# Side-chain swaps in a minibinder against an HTH hxlR-type protein

The target, an HTH hxlR-type domain-containing protein: MPQTGEKPHQSMLSVPADCATRAVLGHVTNKWGTLILLALWGGTLRWNELRRALDGVSEKMLSQCLQSLISDGFILREQKPTMPPHVEYSLTKVGREITELLVPLFERIAFHTGELTELTPPTENSPSPHHTND

The starting binder, 83 residues long: SMLILAQAISALLVARYFKVHGDDRGTDRLLRRLRRLKRRARGAIRGLIALAIKQVEKGEFTPAQREFGRRAYERAARRRARQ

The predicted pose of the binder on its target:
Amino acid sequence: MPQTGEKPHQSMLSVPADCATRAVLGHVTNKWGTLILLALWGGTLRWNELRRALDGVSEKMLSQCLQSLISDGFILREQKPTMPPHVEYSLTKVGREITELLVPLFERIAFHTGELTELTPPTENSPSPHHTND
Amino acid sequence: SMLILAQAISALLVARYFKVHGDDRGTDRLLRRLRRLKRRARGAIRGLIALAIKQVEKGEFTPAQREFGRRAYERAARRRARQ
Repeated sequence: MPQTGEKPHQSMLSVPADCATRAVLGHVTNKWGTLILLALWGGTLRWNELRRALDGVSEKMLSQCLQSLISDGFILREQKPTMPPHVEYSLTKVGREITELLVPLFERIAFHTGELTELTPPTENSPSPHHTND
Repeated sequence: SMLILAQAISALLVARYFKVHGDDRGTDRLLRRLRRLKRRARGAIRGLIALAIKQVEKGEFTPAQREFGRRAYERAARRRARQ
């Protein structure tokens, strides 16, 4: 339950109370939404390629997450006139822009966690795994 | 895990840079790293790495992907210089 229900006066960097903005942020940052965007950042994929790349996702969950990102304007769904017809998914321009912000975030996090590993030594009673200098 | 994914993304971007510039040794090195990360990964992260390997091997990249690869290569080079 929120404290008073009212935020202090657009406190500076607070996210706007726009429910659409919050919903879109949630679609991008949930596990499957992020992974879908990263998969499509490598190029256009068909449904089965995306499902195989996202091993562990249910077909229902994949469909729901794709639909959310399509509705947000980040993914383009195209039915191609082949024999038989098939559906392709790709990033829109805005979808690419959003995904490109996620990539350096992951890189910075990976760098940071590598530093944390060096500052917090592993269990000191494991000399064998460190024969070779890393 | 998310660490493996982040490491794979970094390797992919540098591999794209090498592939675009015809550096076959650099590309092979990063493909070997991606394959090692794939073996450690599970589930969706393993699938994303497999997809990344195919994209590097195919070598078709948009201008935006090339630019991000260049920036990732420069970041990796700065990290090595600090080693």

Binder helix 1 lies across a hydrophobic patch formed by target L38, W41, V103, F106 and A110. Helix 3 covers the target's surface around L35, A39 and L54, while helix 4 runs past its W41, E100, E107 and F111.

All structures and outcomes are computed rather than measured, with each effect judged by comparing predicted interfaces. Each mutant is built on the running best, initially the starting binder, and compared with it.

## I9V

Binder I9, in helix 1, nestles against target L38, V103 and F106. What does valine do to target engagement?

Prediction: Probably no change, so I9 stays. Valine keeps only target V103, but the binder shifts, and new contacts with target L38, E107 and T113 may compensate.

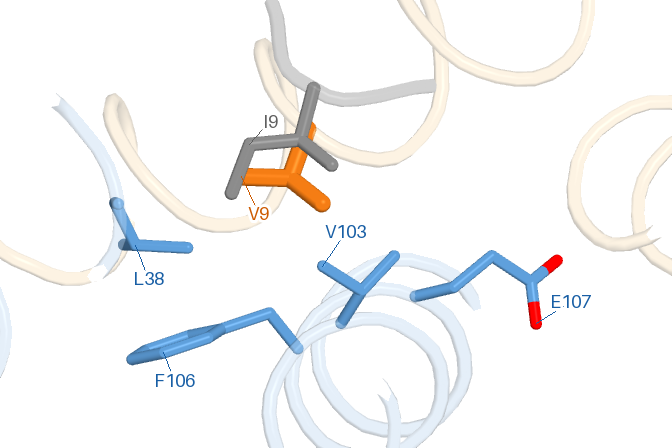
I9V, with the old side chain gray, the new one orange, and target L38, V103, F106 and E107 blue. Only one of the repeated predictions is pictured each time, with dashes for its possible hydrogen bonds; a bond that most other predictions lack is treated as absent in the text.

## L30Q and F68L

Binder L30, in helix 2, makes no lasting contact; F68, in helix 4, rests on target W41 and E100. Is this mutant likely to gain or lose affinity?

Prediction: Likely to gain, and both swaps enter the running best. The binder shifts, and L68 keeps the old partners while adding target P104. Leucine may fit better than a rigid ring, though neither swap is tested alone.

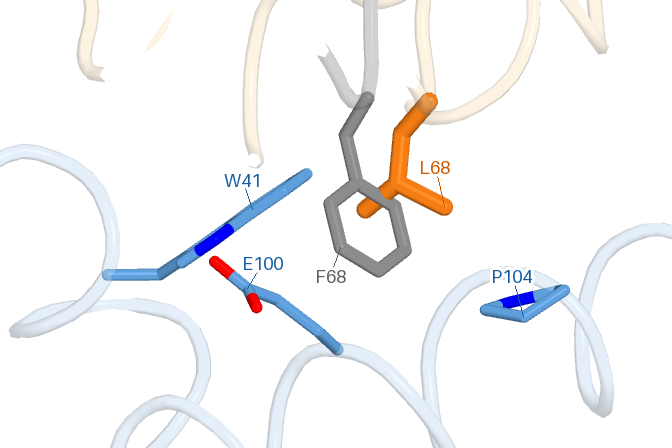
F68L beside target W41, E100 and P104.

## L13R

Binder L13, in helix 1, contacts target V103. Is binding enhanced by arginine?

Prediction: No, modelled binding is diminished, and L13 stays. Arginine reaches target W41 and V103 and forms a salt bridge with E107, but the binder moves and helix 4 loses packing against target W41 and P104. The longer side chain may crowd its neighbours.

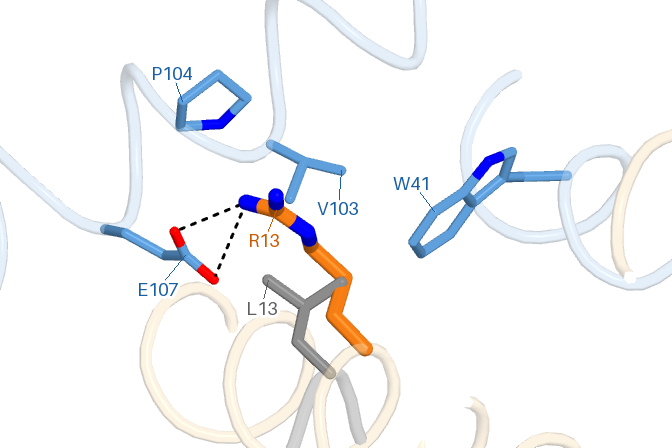
L13R among target W41, V103, P104 and E107.

## A6V and G43M

Binder A6, in helix 1, sits against target A110; G43, in a loop, grazes target A53 and D55. Do these swaps reduce affinity?

Prediction: Yes, predicted affinity falls, and both are dropped. Valine adds target F106 and methionine lies against target D55 and G56, but binder M2 loses target F106. Extra bulk may displace useful packing; either swap could be responsible.

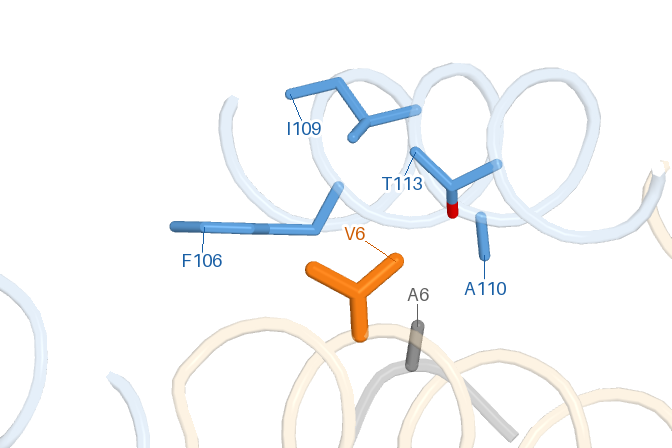
A6V near target F106, I109, A110 and T113.

## A6Y and L12F

In helix 1, binder A6 meets target A110 and L12 brushes target W41. What do two aromatic swaps do to engagement?

Prediction: Probably much weaker engagement, so neither is kept. The binder cannot be placed reliably, leaving its contacts unknown. Tyrosine may be too large for position 6, but phenylalanine could also contribute.

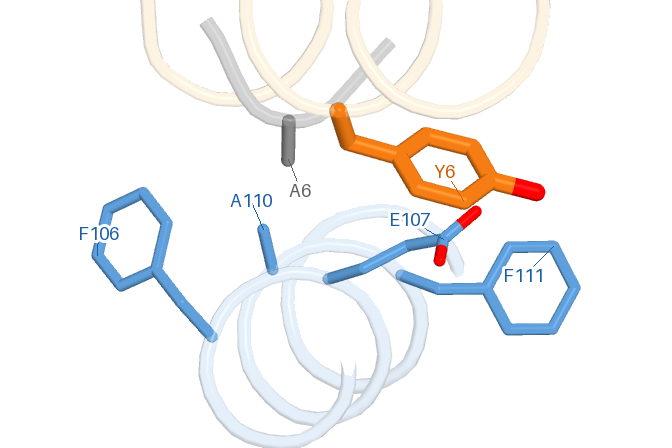
A6Y with target F106, E107, A110 and F111.

## A64S

Binder A64, in helix 4, only just reaches target E100. Is the serine mutant likely to gain or lose affinity?

Prediction: Likely to gain a great deal, making it the running best. Serine forms a hydrogen bond to target E100. Its hydroxyl probably gives the carboxylate a partner while demanding little extra room.

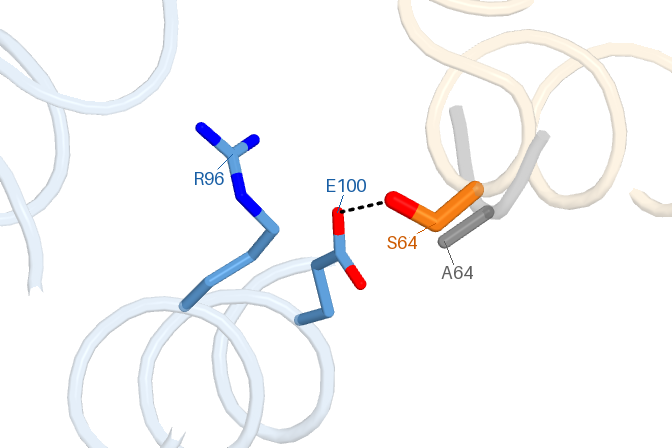
A64S beside target R96 and E100.

## Q7R and Q55L

Binder Q7, in helix 1, skims target A110; Q55, in helix 3, skims target W41 and G42. Is binding enhanced in this mutant?

Prediction: No, it is expected to be greatly diminished, and both swaps are dropped. Arginine merely brushes target A110, T113, G114 and T117, while leucine settles against target G42. These contacts do not explain the loss.

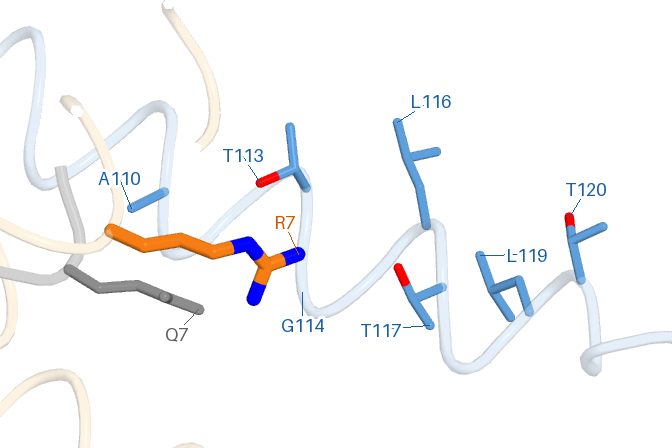
Q7R near target A110, T113, G114 and T117.

## Q55L

Binder Q55 lightly contacts target W41 and G42. Does leucine alone reduce affinity?

Prediction: Yes, computed affinity drops sharply, so Q55 stays. Leucine presses on target G42, and the binder shifts, gaining a salt bridge to target E115 but bringing its own R75 near the likewise positive target R108. Polar glutamine may better suit the backbone around the target's glycine.

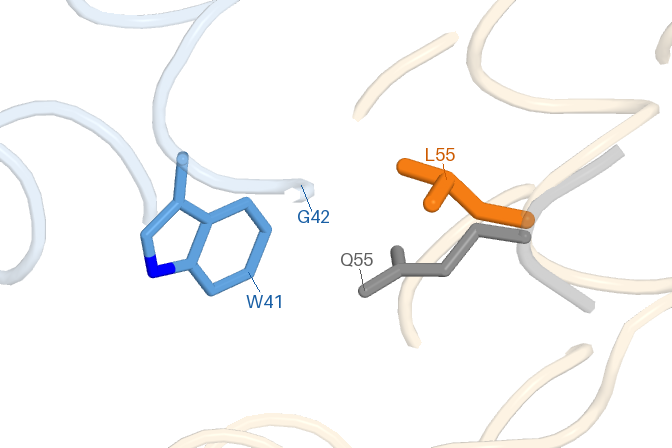
Q55L beside target W41 and G42.

## L13Y

Binder L13 leans on target V103. What is the consequence of tyrosine for engagement?

Prediction: Probably far weaker engagement, and L13 is retained. No dependable binding arrangement emerges. Together with the arginine result, this suggests that the position poorly accommodates larger, more polar side chains.

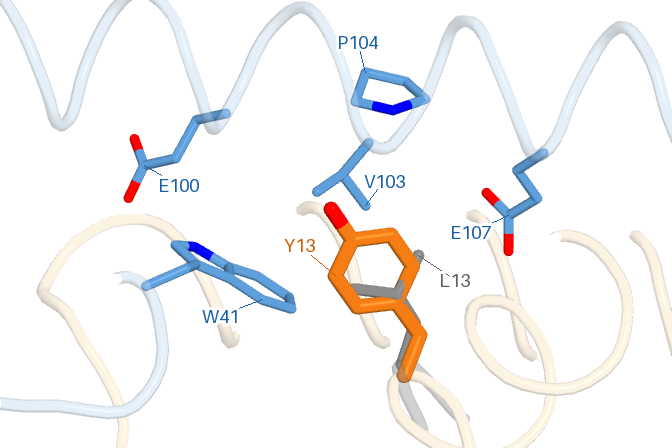
L13Y with target W41, E100, V103, P104 and E107.

## R16I and A52F

Binder R16, in helix 1, lies against target W41; A52, in helix 3, has no consistent partner. Is this mutant likely to gain or lose affinity?

Prediction: Likely to gain, and both swaps are carried forward. Isoleucine makes no lasting contact, phenylalanine grazes target L38, and binder L48 loses target L35. The contacts do not explain the gain, and neither swap can be credited alone.

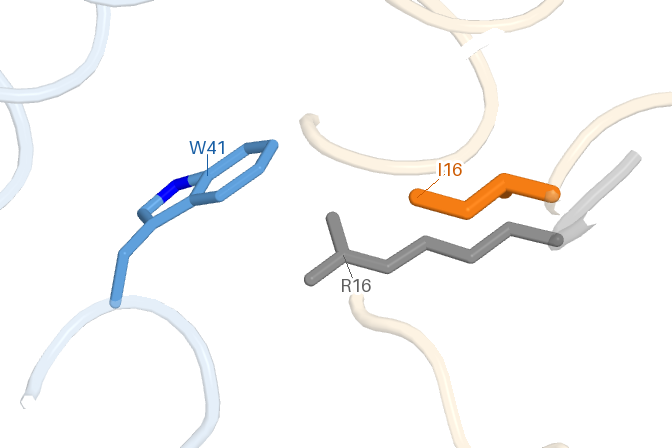
R16I near target W41.

## Q7W and A44F

Binder Q7 brushes target A110. Binder A44, in helix 3, fits against target W32 and L54 and shares a backbone hydrogen bond with D55. Do these swaps enhance binding?

Prediction: No, modelled binding is much diminished, and neither is kept. Tryptophan meets target A110 and E115 and hydrogen-bonds to T113; phenylalanine adds target K31 and L35. However, the binder shifts and its I9 loses target V103, suggesting that added bulk disturbs the overall fit.

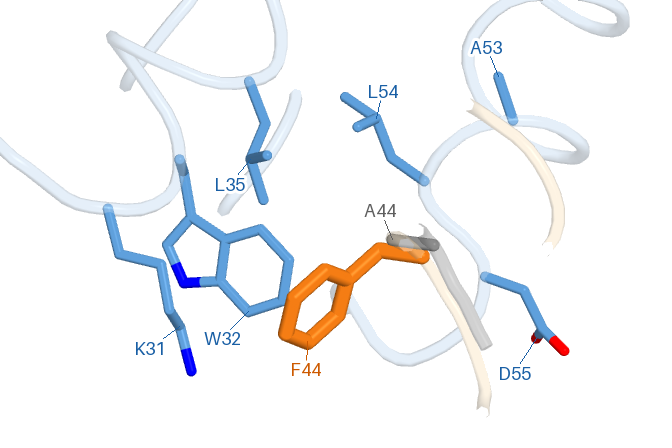
A44F among target K31, W32, L35, L54 and D55.

## L3M and I9S

In helix 1, binder L3 skims target T113, while I9 contacts target L38, V103 and F106. Does this pair reduce affinity?

Prediction: No, predicted affinity holds, and the running best stands. Methionine has no stable partner and serine keeps only target F106. New contacts elsewhere, with target W41, E107 and E115, may offset the lost packing.

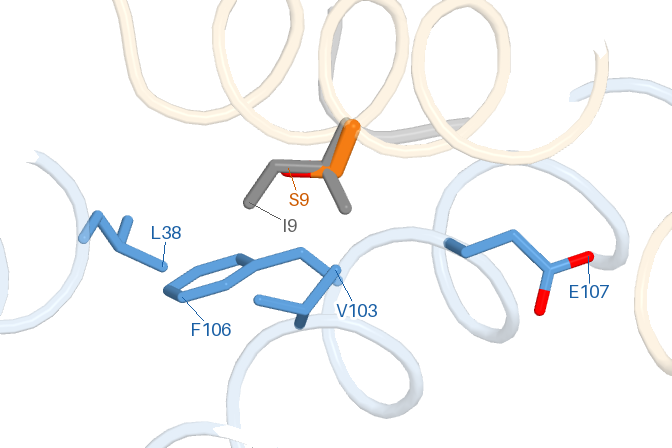
I9S with target L38, V103, F106 and E107.

## S10L and L48W

Binder S10, in helix 1, grazes target E107 and A110; L48, in helix 3, rests on target L38 and A39. What follows for engagement?

Prediction: Probably weaker engagement, so both swaps are dropped. Leucine contacts the same partners more fully, and W48 adds hydrogen bonds to the target backbone at L38 and A53. Binder F52 gains contacts, but L5 loses target L38 and L51 loses target A53, perhaps through crowding.

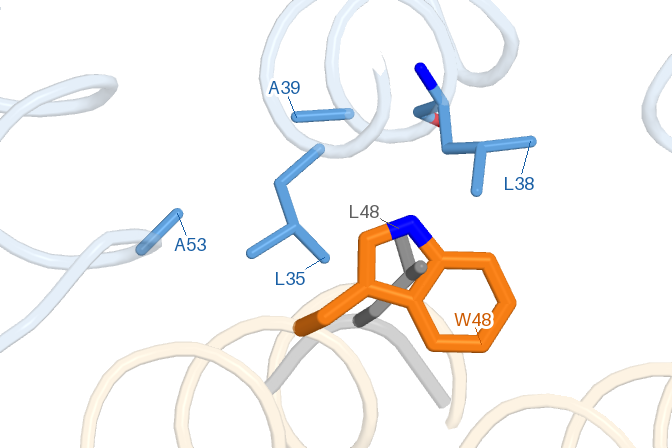
L48W beside target L35, L38, A39 and A53.

## Q7R

Binder Q7 makes glancing contact with target A110. With arginine alone, is the binder likely to gain or lose affinity?

Prediction: Likely neither; affinity is expected to hold, and Q7 stays. Arginine also just skims target A110. This fits Q55L having driven the loss when the two were paired.

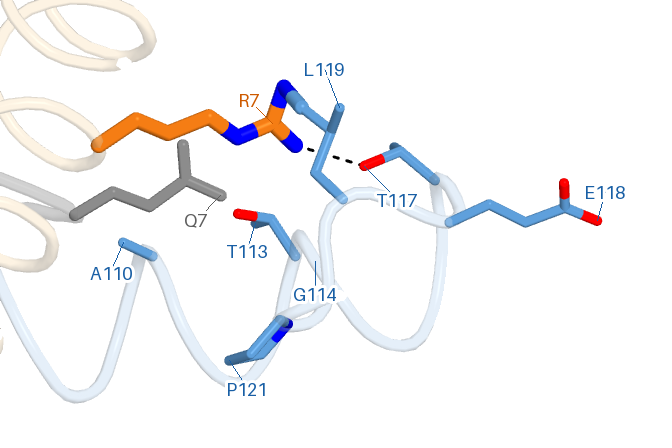
Q7R with target A110, T113, G114 and T117.

## L5I

Binder L5, in helix 1, contacts target L38 and F106. Is binding enhanced by isoleucine?

Prediction: No, computed binding is essentially unaltered, and L5 stays. Isoleucine keeps target F106 but loses L38, suggesting that the latter contact is dispensable here.

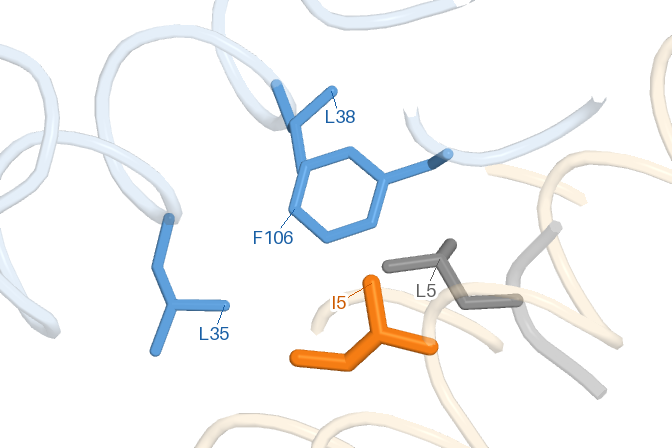
L5I near target L35, L38 and F106.

## M2Q and A6G

In helix 1, binder M2 lies on target F106, and A6 on target F106 and A110. Do these swaps reduce affinity?

Prediction: No, they leave modelled affinity about as it is, and neither is adopted. Both new residues merely brush target F106, with glycine also skimming E107 and A110. Close packing at this end of the helix seems nonessential.

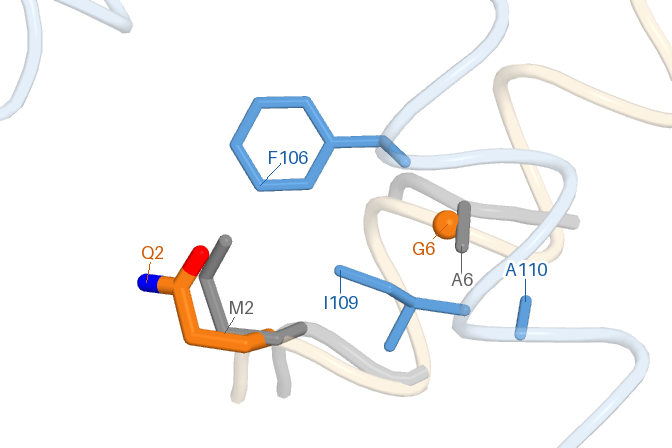
A6G and M2Q beside target F106, I109 and A110.

## R40A and G43D

Binder R40, in helix 2, has no regular target partner; loop residue G43 grazes target A53 and D55. What happens to engagement?

Prediction: Probably much weaker engagement, so both swaps are discarded. Aspartate only brushes target A53. The binder shifts, its Q65 loses a hydrogen bond to the target's W41 backbone, and its L68 leaves target W41 and E100. The loop may need glycine's flexibility, or the more negative charge may be unwelcome near target D55.

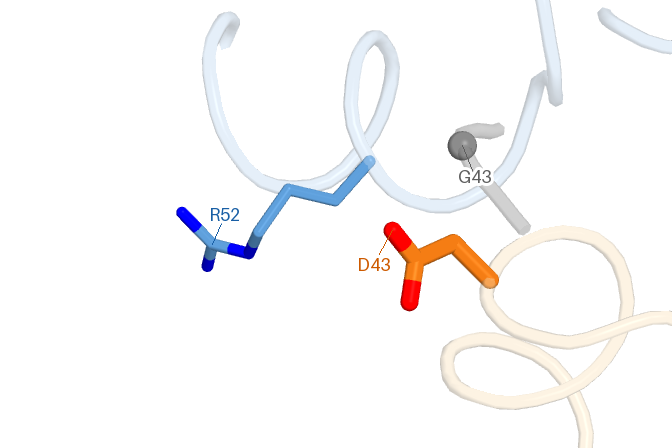
G43D near target R52, with the old binder overlaid on the new pose.

## Q7R and S10H

Binder Q7 skims target A110, and S10 skims target E107 and A110. Is this mutant likely to gain or lose affinity?

Prediction: Likely neither, so the running best stands. Arginine makes no lasting contact, while histidine rests against target E107 and hydrogen-bonds to it. That bond may only repay the cost of displacing water.

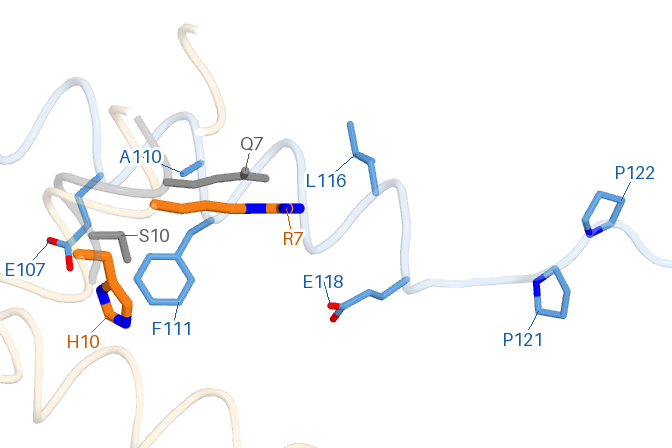
S10H and Q7R with target E107, A110, F111 and L116.

## L3V and L68N

Binder L3 brushes target T113, while L68 sits among target W41, E100 and P104. Is binding enhanced by these swaps?

Prediction: No, predicted binding is greatly diminished, and neither is kept. The binder shifts, valine has no stable contact, and asparagine only grazes target W41, V103 and P104. Lost hydrophobic packing at position 68 is the likelier cause, though that swap is not isolated.

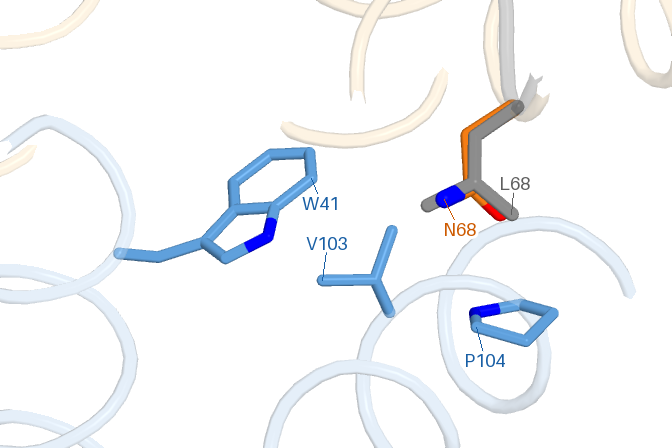
L68N near target W41, V103 and P104, with the old binder overlaid on the new pose.

## R16I, L30Q, A52F, A64S and F68L together

The best design overall carries these five swaps. Its interface is modelled with confidence, and it is predicted to bind far better than the starting binder.

Its sequence: SMLILAQAISALLVAIYFKVHGDDRGTDRQLRRLRRLKRRARGAIRGLIALFIKQVEKGEFTPSQRELGRRAYERAARRRARQ

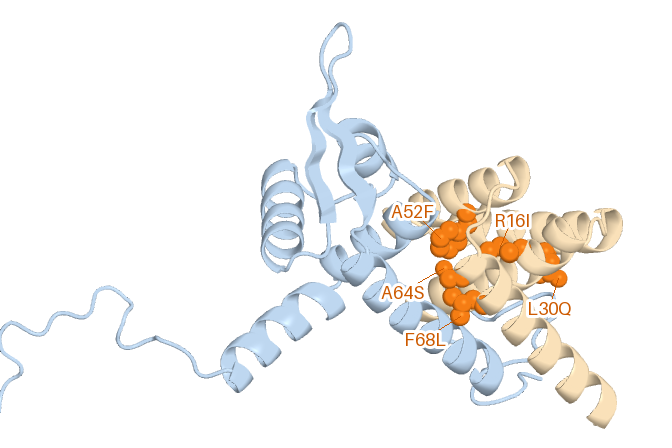
The final complex, with the target pale blue, the binder pale orange, and side chains that differ from the start as orange spheres.

## What this target wants

The predictions favor moderately sized hydrophobic side chains at the heart of the interface. Binder L13 and L68 cover the target around W41, V103 and P104, while binder A44, L48 and L51 cover its W32, L38, A39 and A53 region. Helix 1 also lies over target F106, but tolerates the tested substitutions at positions 2, 5 and 9.

They also favor well-placed polar groups. Binder S64, bonded to target E100, gives the clearest single gain, and position 55 strongly prefers glutamine to leucine. Binder Q65 bonds to the target's W41 backbone and R75 pairs with target E107, though neither position is varied.

The predictions argue against arginine or tyrosine at binder position 13. Less certainly, because the swaps come in pairs, they discourage bulk at 6, 44 and 48, replacing G43, and a polar residue at 68. Extra local contacts often accompany losses elsewhere, so a swap is best judged across the whole interface.